Side-chain substitutions in a nanobody against a Post-SET domain-containing protein

The target was a Post-SET domain-containing protein from Actinomycetota, possibly a single domain of it: MGAREERLGANEALFREVNEHVAEVAEQFIAGESPMEFSCECGDGACVEKIAMTVDEYEAVRAKATQFAVVPGHEVPDIERVVERHPNYLVIEKQDPDAEEVARETDPRT

The starting nanobody, numbered sequentially along the chain rather than by an antibody scheme, was: EVQLVESGGGVVQPGGSLRLSCVASRIVKRLNLMAWYRQTPGNQRDWLATINSFGLHVYADSVKGRFTVSRDNAKNTVYLQMNSLRPEDTALYYCRDPNRGYWGQGTLVTVSS

A model of the two together, with the target as the first chain:
Amino acid sequence: MGAREERLGANEALFREVNEHVAEVAEQFIAGESPMEFSCECGDGACVEKIAMTVDEYEAVRAKATQFAVVPGHEVPDIERVVERHPNYLVIEKQDPDAEEVARETDPRT
Amino acid sequence: EVQLVESGGGVVQPGGSLRLSCVASRIVKRLNLMAWYRQTPGNQRDWLATINSFGLHVYADSVKGRFTVSRDNAKNTVYLQMNSLRPEDTALYYCRDPNRGYWGQGTLVTVSS
């Protein structure tokens, strides 16, 4: 088990959990078409970047436990692939077996 | 089953400080998250802060700069240091394991002159 993959995954899970709170608030107030500020879900614990996404865009990322939304340039190519490119964010998907396991283990929705 | 027990609540004047503790009976997963919430009568529980197993943490805007979350994994304990307390911080404070849905019983904080 790679300690790097565990730390990256733990940090990503925290940012994802924070974004679950953002999405819950937005859904309660019917903000689905207006962009909200979501946290970048990269594994860098020092990251303070925000991503403007609608709730619908965020929910599409959350449909898979192994996908995350990150600021361009914050992806980690050796353990993940970019599956969507948007002007202000990327959707990445974990490919490394250890990284996939951490992402699924920490999934807030299952 | 994991039991979460909050403590450290009390009565304090505005501008004061309190430190809350949350002790877990055991670690359920090695990569667990722990979160603090609070609740006022008649309202839903409000999220305040979350911390992961490596100590990375984030705060709700309402408490950023005033509250600090930390953890001691050897003691299965998470802390919430609350500074510059205001009357609107009066609430029942809970800790939670978001991945498992466990809640503690809560500890009451009252901020009044």

All structures here were predicted, and every binding outcome was computed from them rather than measured.

The first step changed binder phenylalanine 54, in CDR2, to tyrosine, and predicted binding was enhanced. Phenylalanine had packed against Glu6, Arg7 and Ala10 on a target helix. Tyrosine kept that packing and added a hydrogen bond to Glu6, so its hydroxyl probably supplied the gain. This variant became the template, the design on which further substitutions were made.

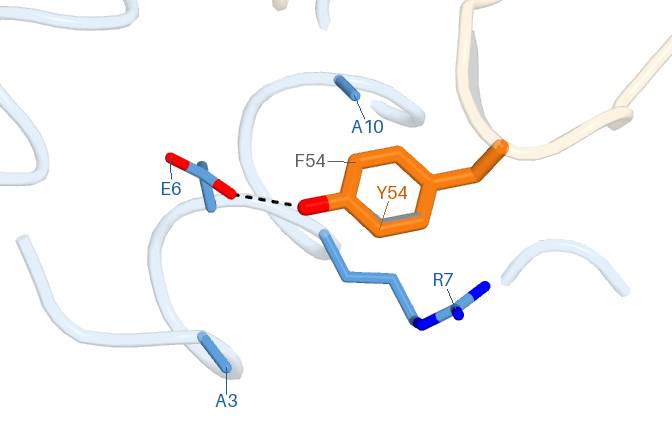
Phenylalanine 54 to tyrosine beside target Glu6, Arg7 and Ala10, with the old side chain gray, the new one orange and target residues blue. Here and below, any dashes link polar atoms that lie close in one sampled model; the text goes by what most predictions agree on, which may be fewer bonds.

Arginine 30 to proline, in CDR1, was a roughly neutral substitution for predicted binding. The salt bridge to target Glu6 disappeared, as did binder Leu31's contact with target Val102, while binder Asn32 gained packing on target Thr106. The salt bridge seemed dispensable in this setting. The template was unchanged.

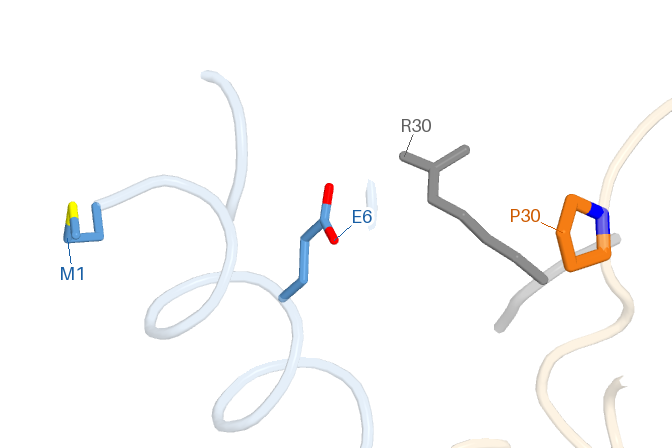
Arginine 30 to proline near target Met1 and Glu6.

With tyrosine 54 changed to arginine, the modelled interaction suffered greatly. No reliable binding arrangement emerged, so the new contacts could not be read. Both aromatic residues had packed well here, suggesting that a flexible, positive side chain was a poor replacement for a ring beside target Arg7. Tyr54 stayed.

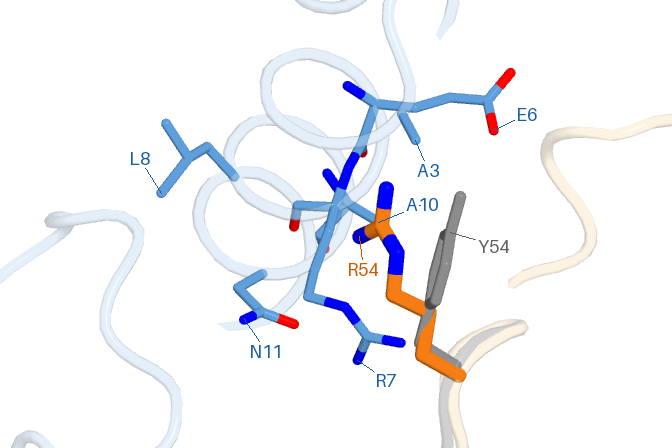
Tyrosine 54 to arginine, superimposed on the earlier pose, near target Glu6, Arg7 and Ala10.

The next step changed asparagine 99, in CDR3, to serine, and predicted binding was preserved. Asparagine had packed on target Thr106 and hydrogen-bonded to its backbone. Serine instead made a backbone hydrogen bond with target Thr110, and binder Leu33 gained contact with target Ala13. The exchange appeared even, and the template kept asparagine.

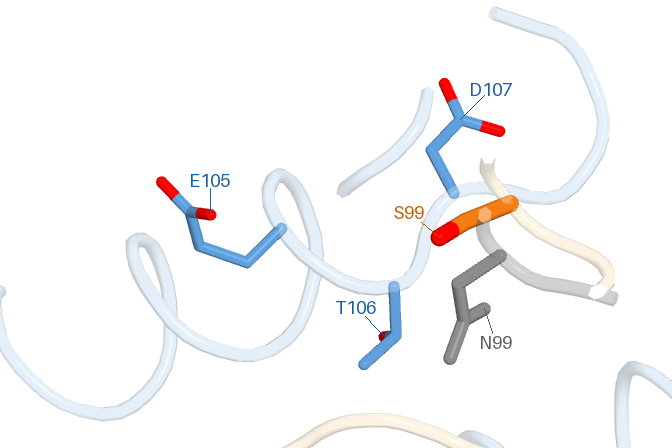
Asparagine 99 to serine near target Glu105, Thr106 and Asp107.

Lysine 29 to arginine, in CDR1, counted as a neutral change in the prediction. Lysine had only grazed target Glu105, whereas arginine formed a salt bridge with it. Such pairs can yield little, because both charges give up favorable interactions with water. The substitution was not kept.

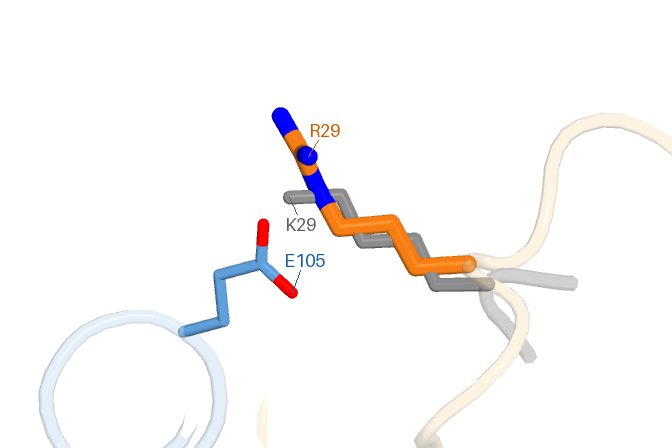
Lysine 29 to arginine beside target Glu105.

The computed interaction was essentially unaffected by leucine 31 to histidine, also in CDR1. Both side chains packed on target Glu6 and Val102, so a more polar ring evidently could do the same job here. The template retained leucine.

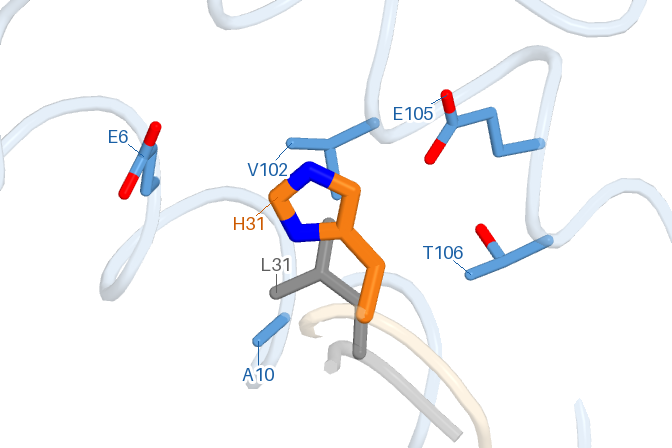
Leucine 31 to histidine near target Glu6, Ala10 and Val102.

When proline 98, in CDR3, was changed to lysine, predicted binding was greatly diminished. Proline had rested against target Glu17, and although lysine offered a complementary charge, the variant could not be placed on the target with confidence. Proline's compact ring may have held the loop in a useful shape. It remained in the template.

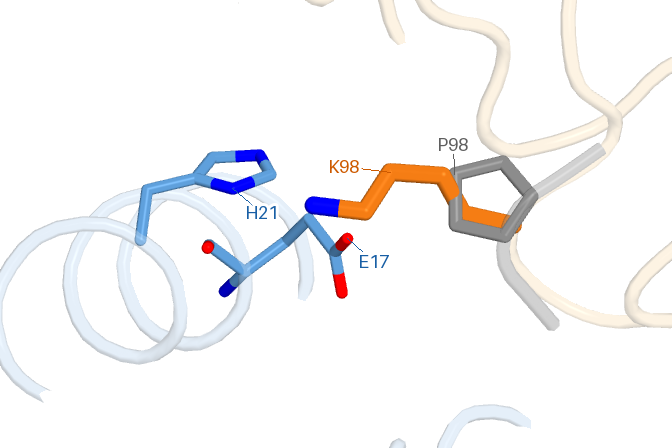
Proline 98 to lysine, superimposed on the earlier pose, near target Glu17 and His21.

Leucine 31 to valine, together with serine 53 to asparagine in CDR2, was an upgrade to predicted binding. Valine kept the contacts with target Glu6 and Val102 and added Ala10. Asn53 brushed target Ala10, where serine had made no consistent contact, and binder Lys29 now packed on target Glu105. The fit may have become closer, but neither substitution could be credited alone. Both entered the template.

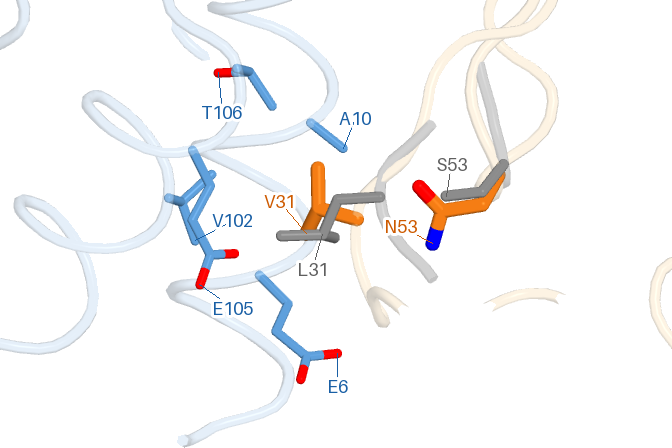
Leucine 31 to valine and serine 53 to asparagine, with target Glu6, Ala10, Val102 and Glu105.

With valine 31 changed to tryptophan and asparagine 99 to aspartate, the modelled interaction suffered badly. Neither new residue held a contact with the target. Binder Lys29, Arg30 and Leu33 also lost their contacts with target Glu105, Glu6 and Glu17, respectively, while binder Asn32 met target Ala10. Tryptophan's bulk or aspartate's charge near an acidic surface could have been responsible. The pair was discarded.

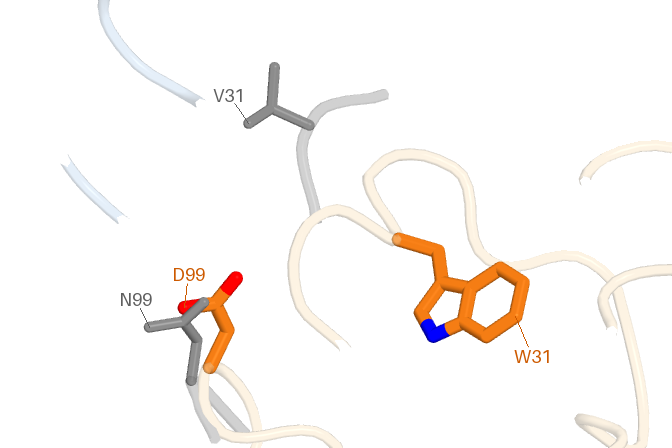
Valine 31 to tryptophan and asparagine 99 to aspartate, with the old binder superimposed on the new pose and no target residue close enough to draw.

Asparagine 99 to serine was then tried on the template containing Val31 and Asn53, and predicted binding was enhanced. Serine kept the packing on target Thr106, while the hydrogen bond moved from the backbone of Thr106 to that of Glu105. Binder Leu33 lost contact with target Glu17. The same substitution had been neutral earlier, so its value apparently depended on the surrounding residues. Ser99 joined the template.

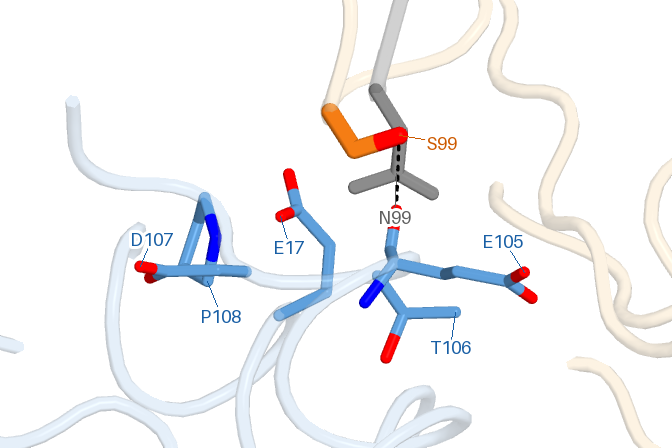
Asparagine 99 to serine near target Glu105, Thr106, Asp107 and Pro108.

Serine 99 to glutamine was a downgrade to predicted binding. Glutamine still packed on target Thr106 but lost the hydrogen bond to the Glu105 backbone, although binder Leu33 regained target Glu17. Serine and asparagine had both bonded to the backbone in this region, and glutamine was perhaps too long to do so. Serine stayed.

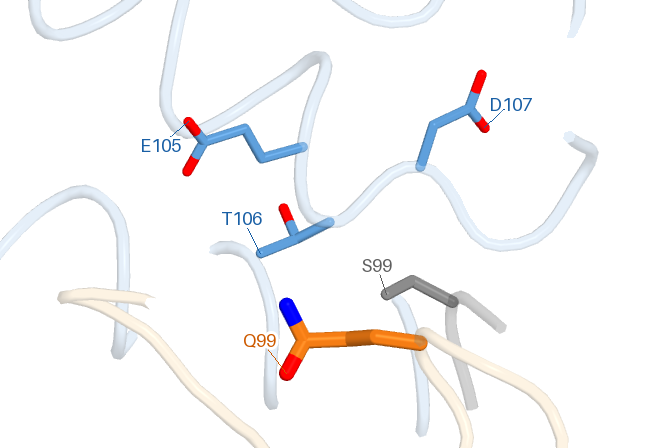
Serine 99 to glutamine near target Glu105, Thr106 and Asp107.

The computed interaction suffered when asparagine 52, in CDR2, became serine. Asparagine had hydrogen-bonded to target Asn11 and the backbone of Ala10, while packing on Ala10 and Leu14. Serine made only faint contact with Ala10 and Leu14, and was probably too short to reach the bonding partners. The template kept Asn52.

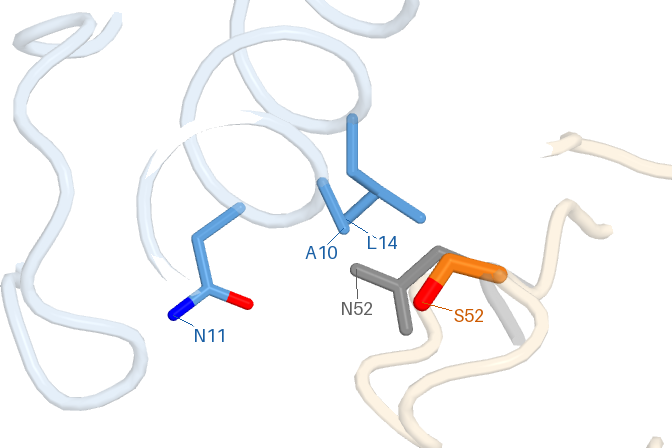
Asparagine 52 to serine beside target Ala10, Asn11 and Leu14.

Another step changed asparagine 52 to leucine, and predicted binding was sharply diminished, leaving no dependable model of the complex. Leucine resembles asparagine in size, but its side chain cannot form hydrogen bonds. Taken with the serine result, this suggested that the site needed both the reach and the polarity of the amide. Asn52 again stayed.

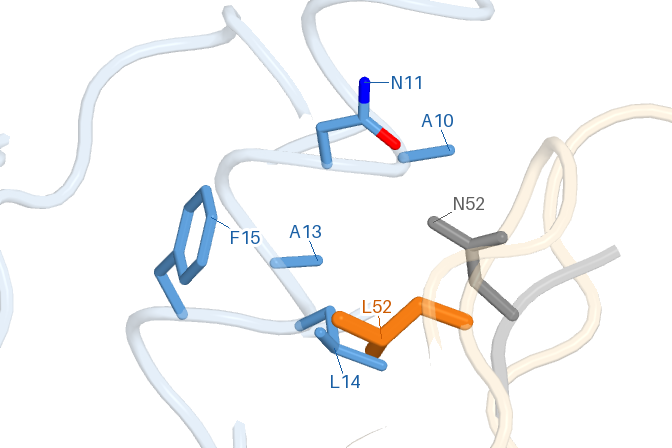
Asparagine 52 to leucine, superimposed on the earlier pose, near target Ala10, Asn11 and Leu14.

Valine 31 to methionine amounted to a large downgrade in the prediction. Valine had nestled among target Glu6, Ala10, Val102 and Thr106. Methionine held none of these contacts, and binder Arg30 stopped packing on target Glu6. The long, flexible chain may have fitted poorly, although size alone was an incomplete explanation, since leucine and histidine had packed here earlier. Valine was retained.

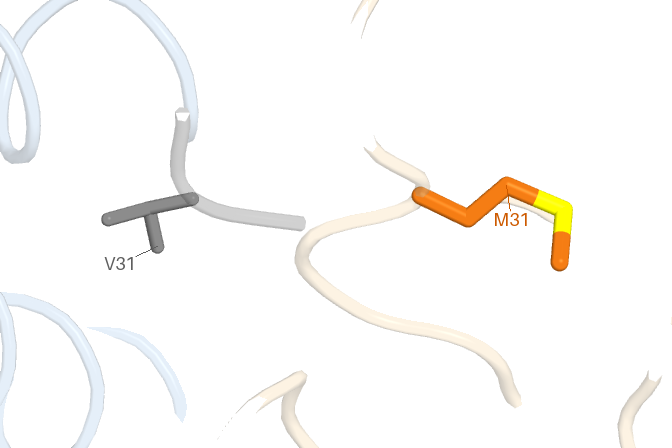
Valine 31 to methionine, with the old binder superimposed on the new pose and no target residue within drawing range.

The modelled interaction suffered with proline 98 changed to asparagine. A hydrogen bond to target Glu17 replaced the packing against it, and neighboring binder Ser99 lost its packing on target Thr106. As with lysine, removing the ring may have loosened CDR3, at a cost the new bond did not repay. Pro98 stayed.

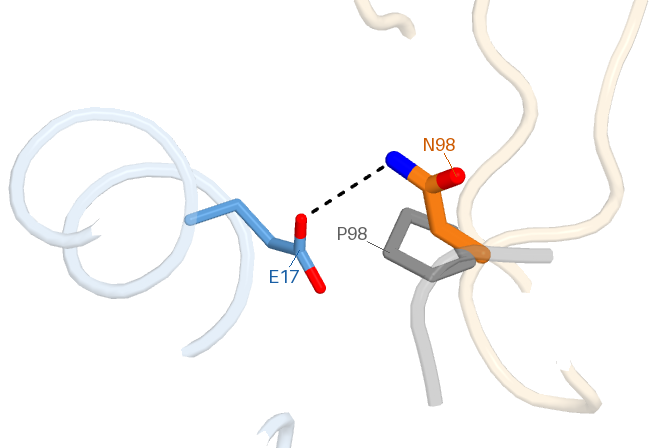
Proline 98 to asparagine beside target Glu17.

When valine 58, in CDR2, was changed to alanine, predicted binding was enhanced. Valine had packed on target Leu14 and Val18, which alanine scarcely reached, while binder Leu33 gained contact with target Thr106. The smaller residue may have let the nanobody settle differently, but the contacts did not clearly explain the gain. Ala58 entered the template.

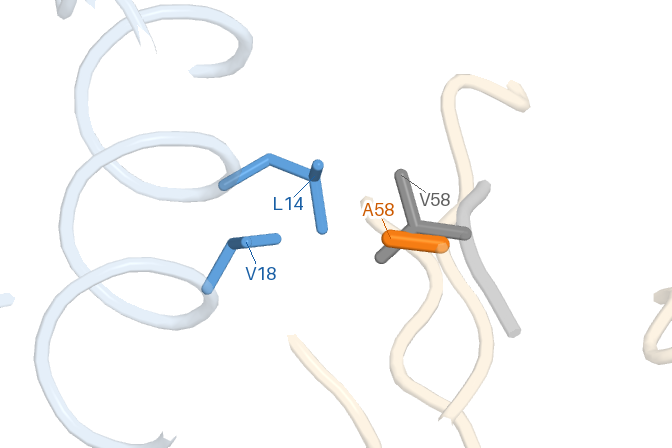
Valine 58 to alanine near target Leu14 and Val18.

Valine 31 to isoleucine was a downgrade to computed binding. Although only one carbon larger, isoleucine did not maintain the packing on target Glu6, Ala10 and Val102. Binder Lys29 lost a hydrogen bond to the target Glu105 backbone, and binder Leu33 lost target Thr106. The site appeared sensitive to exact shape, and valine remained.

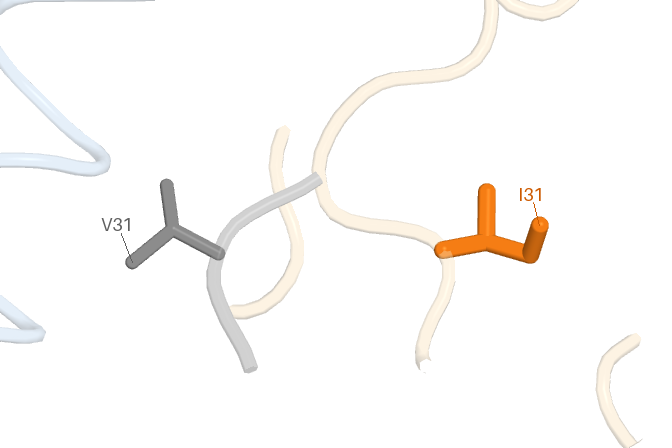
Valine 31 to isoleucine, with the old binder superimposed on the new pose and no target residue near enough to show.

With lysine 29 changed to histidine and arginine 30 to tyrosine, the predicted interaction suffered. Histidine gave up the hydrogen bond to the target Glu105 backbone, and tyrosine packed on target Glu6 without the salt bridge. Binder Leu33 and Ser99 lost their respective contacts with target Thr106 and Thr110. Removing both positive charges beside glutamates may have mattered, but the effects could not be separated. Neither substitution was kept.

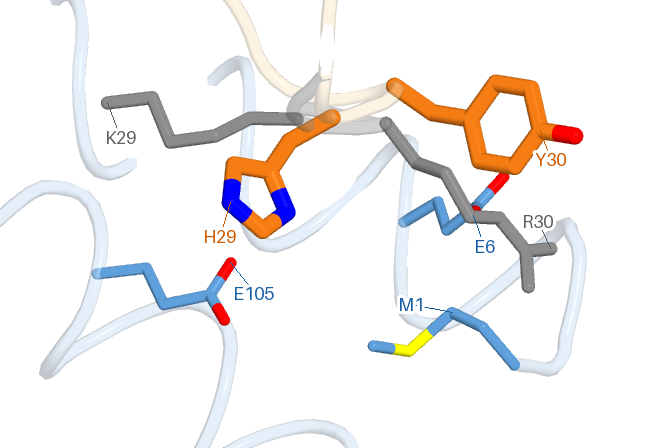
Lysine 29 to histidine and arginine 30 to tyrosine, with target Met1, Glu6 and Glu105.

When lysine 29 became proline and valine 31 became leucine, predicted binding was greatly diminished. Proline lost contact with target Glu105, whereas leucine kept valine's partners and added target Thr106. Binder Arg30 gained a salt bridge to target Glu105, but binder Leu33 again lost target Thr106, and binder Ser99 its bond to target Thr110. Proline may have distorted CDR1, though leucine could not be excluded as a cause. The template stood.

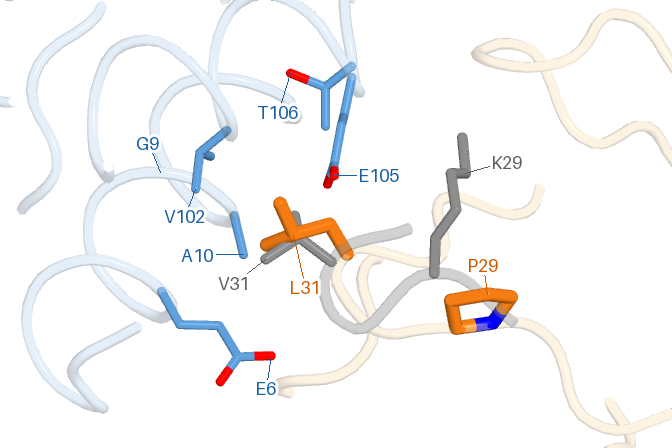
Lysine 29 to proline and valine 31 to leucine, with target Glu6, Ala10, Val102, Glu105 and Thr106.

The best design overall carried Val31, Asn53, Tyr54, Ala58 and Ser99. It had a confidently modelled interface and was predicted to bind far better than the starting nanobody: EVQLVESGGGVVQPGGSLRLSCVASRIVKRVNLMAWYRQTPGNQRDWLATINNYGLHAYADSVKGRFTVSRDNAKNTVYLQMNSLRPEDTALYYCRDPSRGYWGQGTLVTVSS

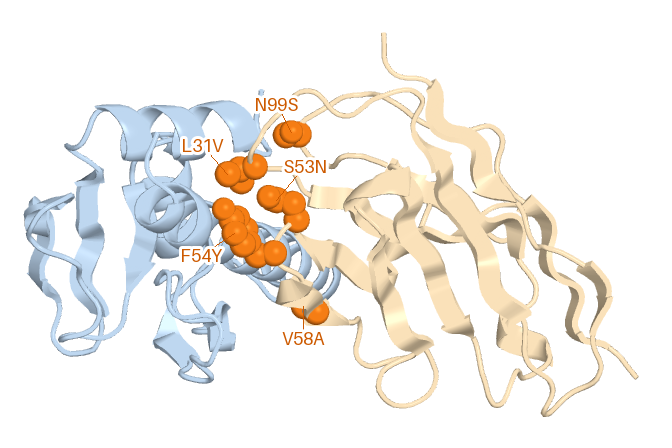
The final complex, with the target pale blue, the binder pale orange and side chains that differ from the start as orange spheres.

Against the target helix running from Glu6 to His21, the predictions favored an aromatic ring at binder position 54, preferably tyrosine bonding to target Glu6, and asparagine at 52, bonding to target Asn11 and the Ala10 backbone. Binder Leu33, Trp47, Thr50 and Leu56 supplied further packing along this helix but were never varied. At 58, small alanine was preferred to valine.

Where the binder also met the target's C-terminal region, the predictions favored compact side chains. These were valine at 31 against target Glu6, Ala10 and Val102 (adopted together with Asn53), proline at 98 against target Glu17, and, with Val31 and Asn53 present, serine at 99 beside target Thr106. Binder Lys29 and Arg30 suited target Glu105 and Glu6, although the evidence for needing either alone was weak.

The predictions argued against arginine at 54, serine or leucine at 52, methionine or isoleucine at 31, lysine or asparagine at 98, and glutamine at 99. Trp31 with Asp99, His29 with Tyr30, and Pro29 with Leu31 were disfavored as pairs. An added salt bridge or hydrogen bond did not by itself improve predicted binding, and such bonds appeared most useful when the surrounding fit was preserved.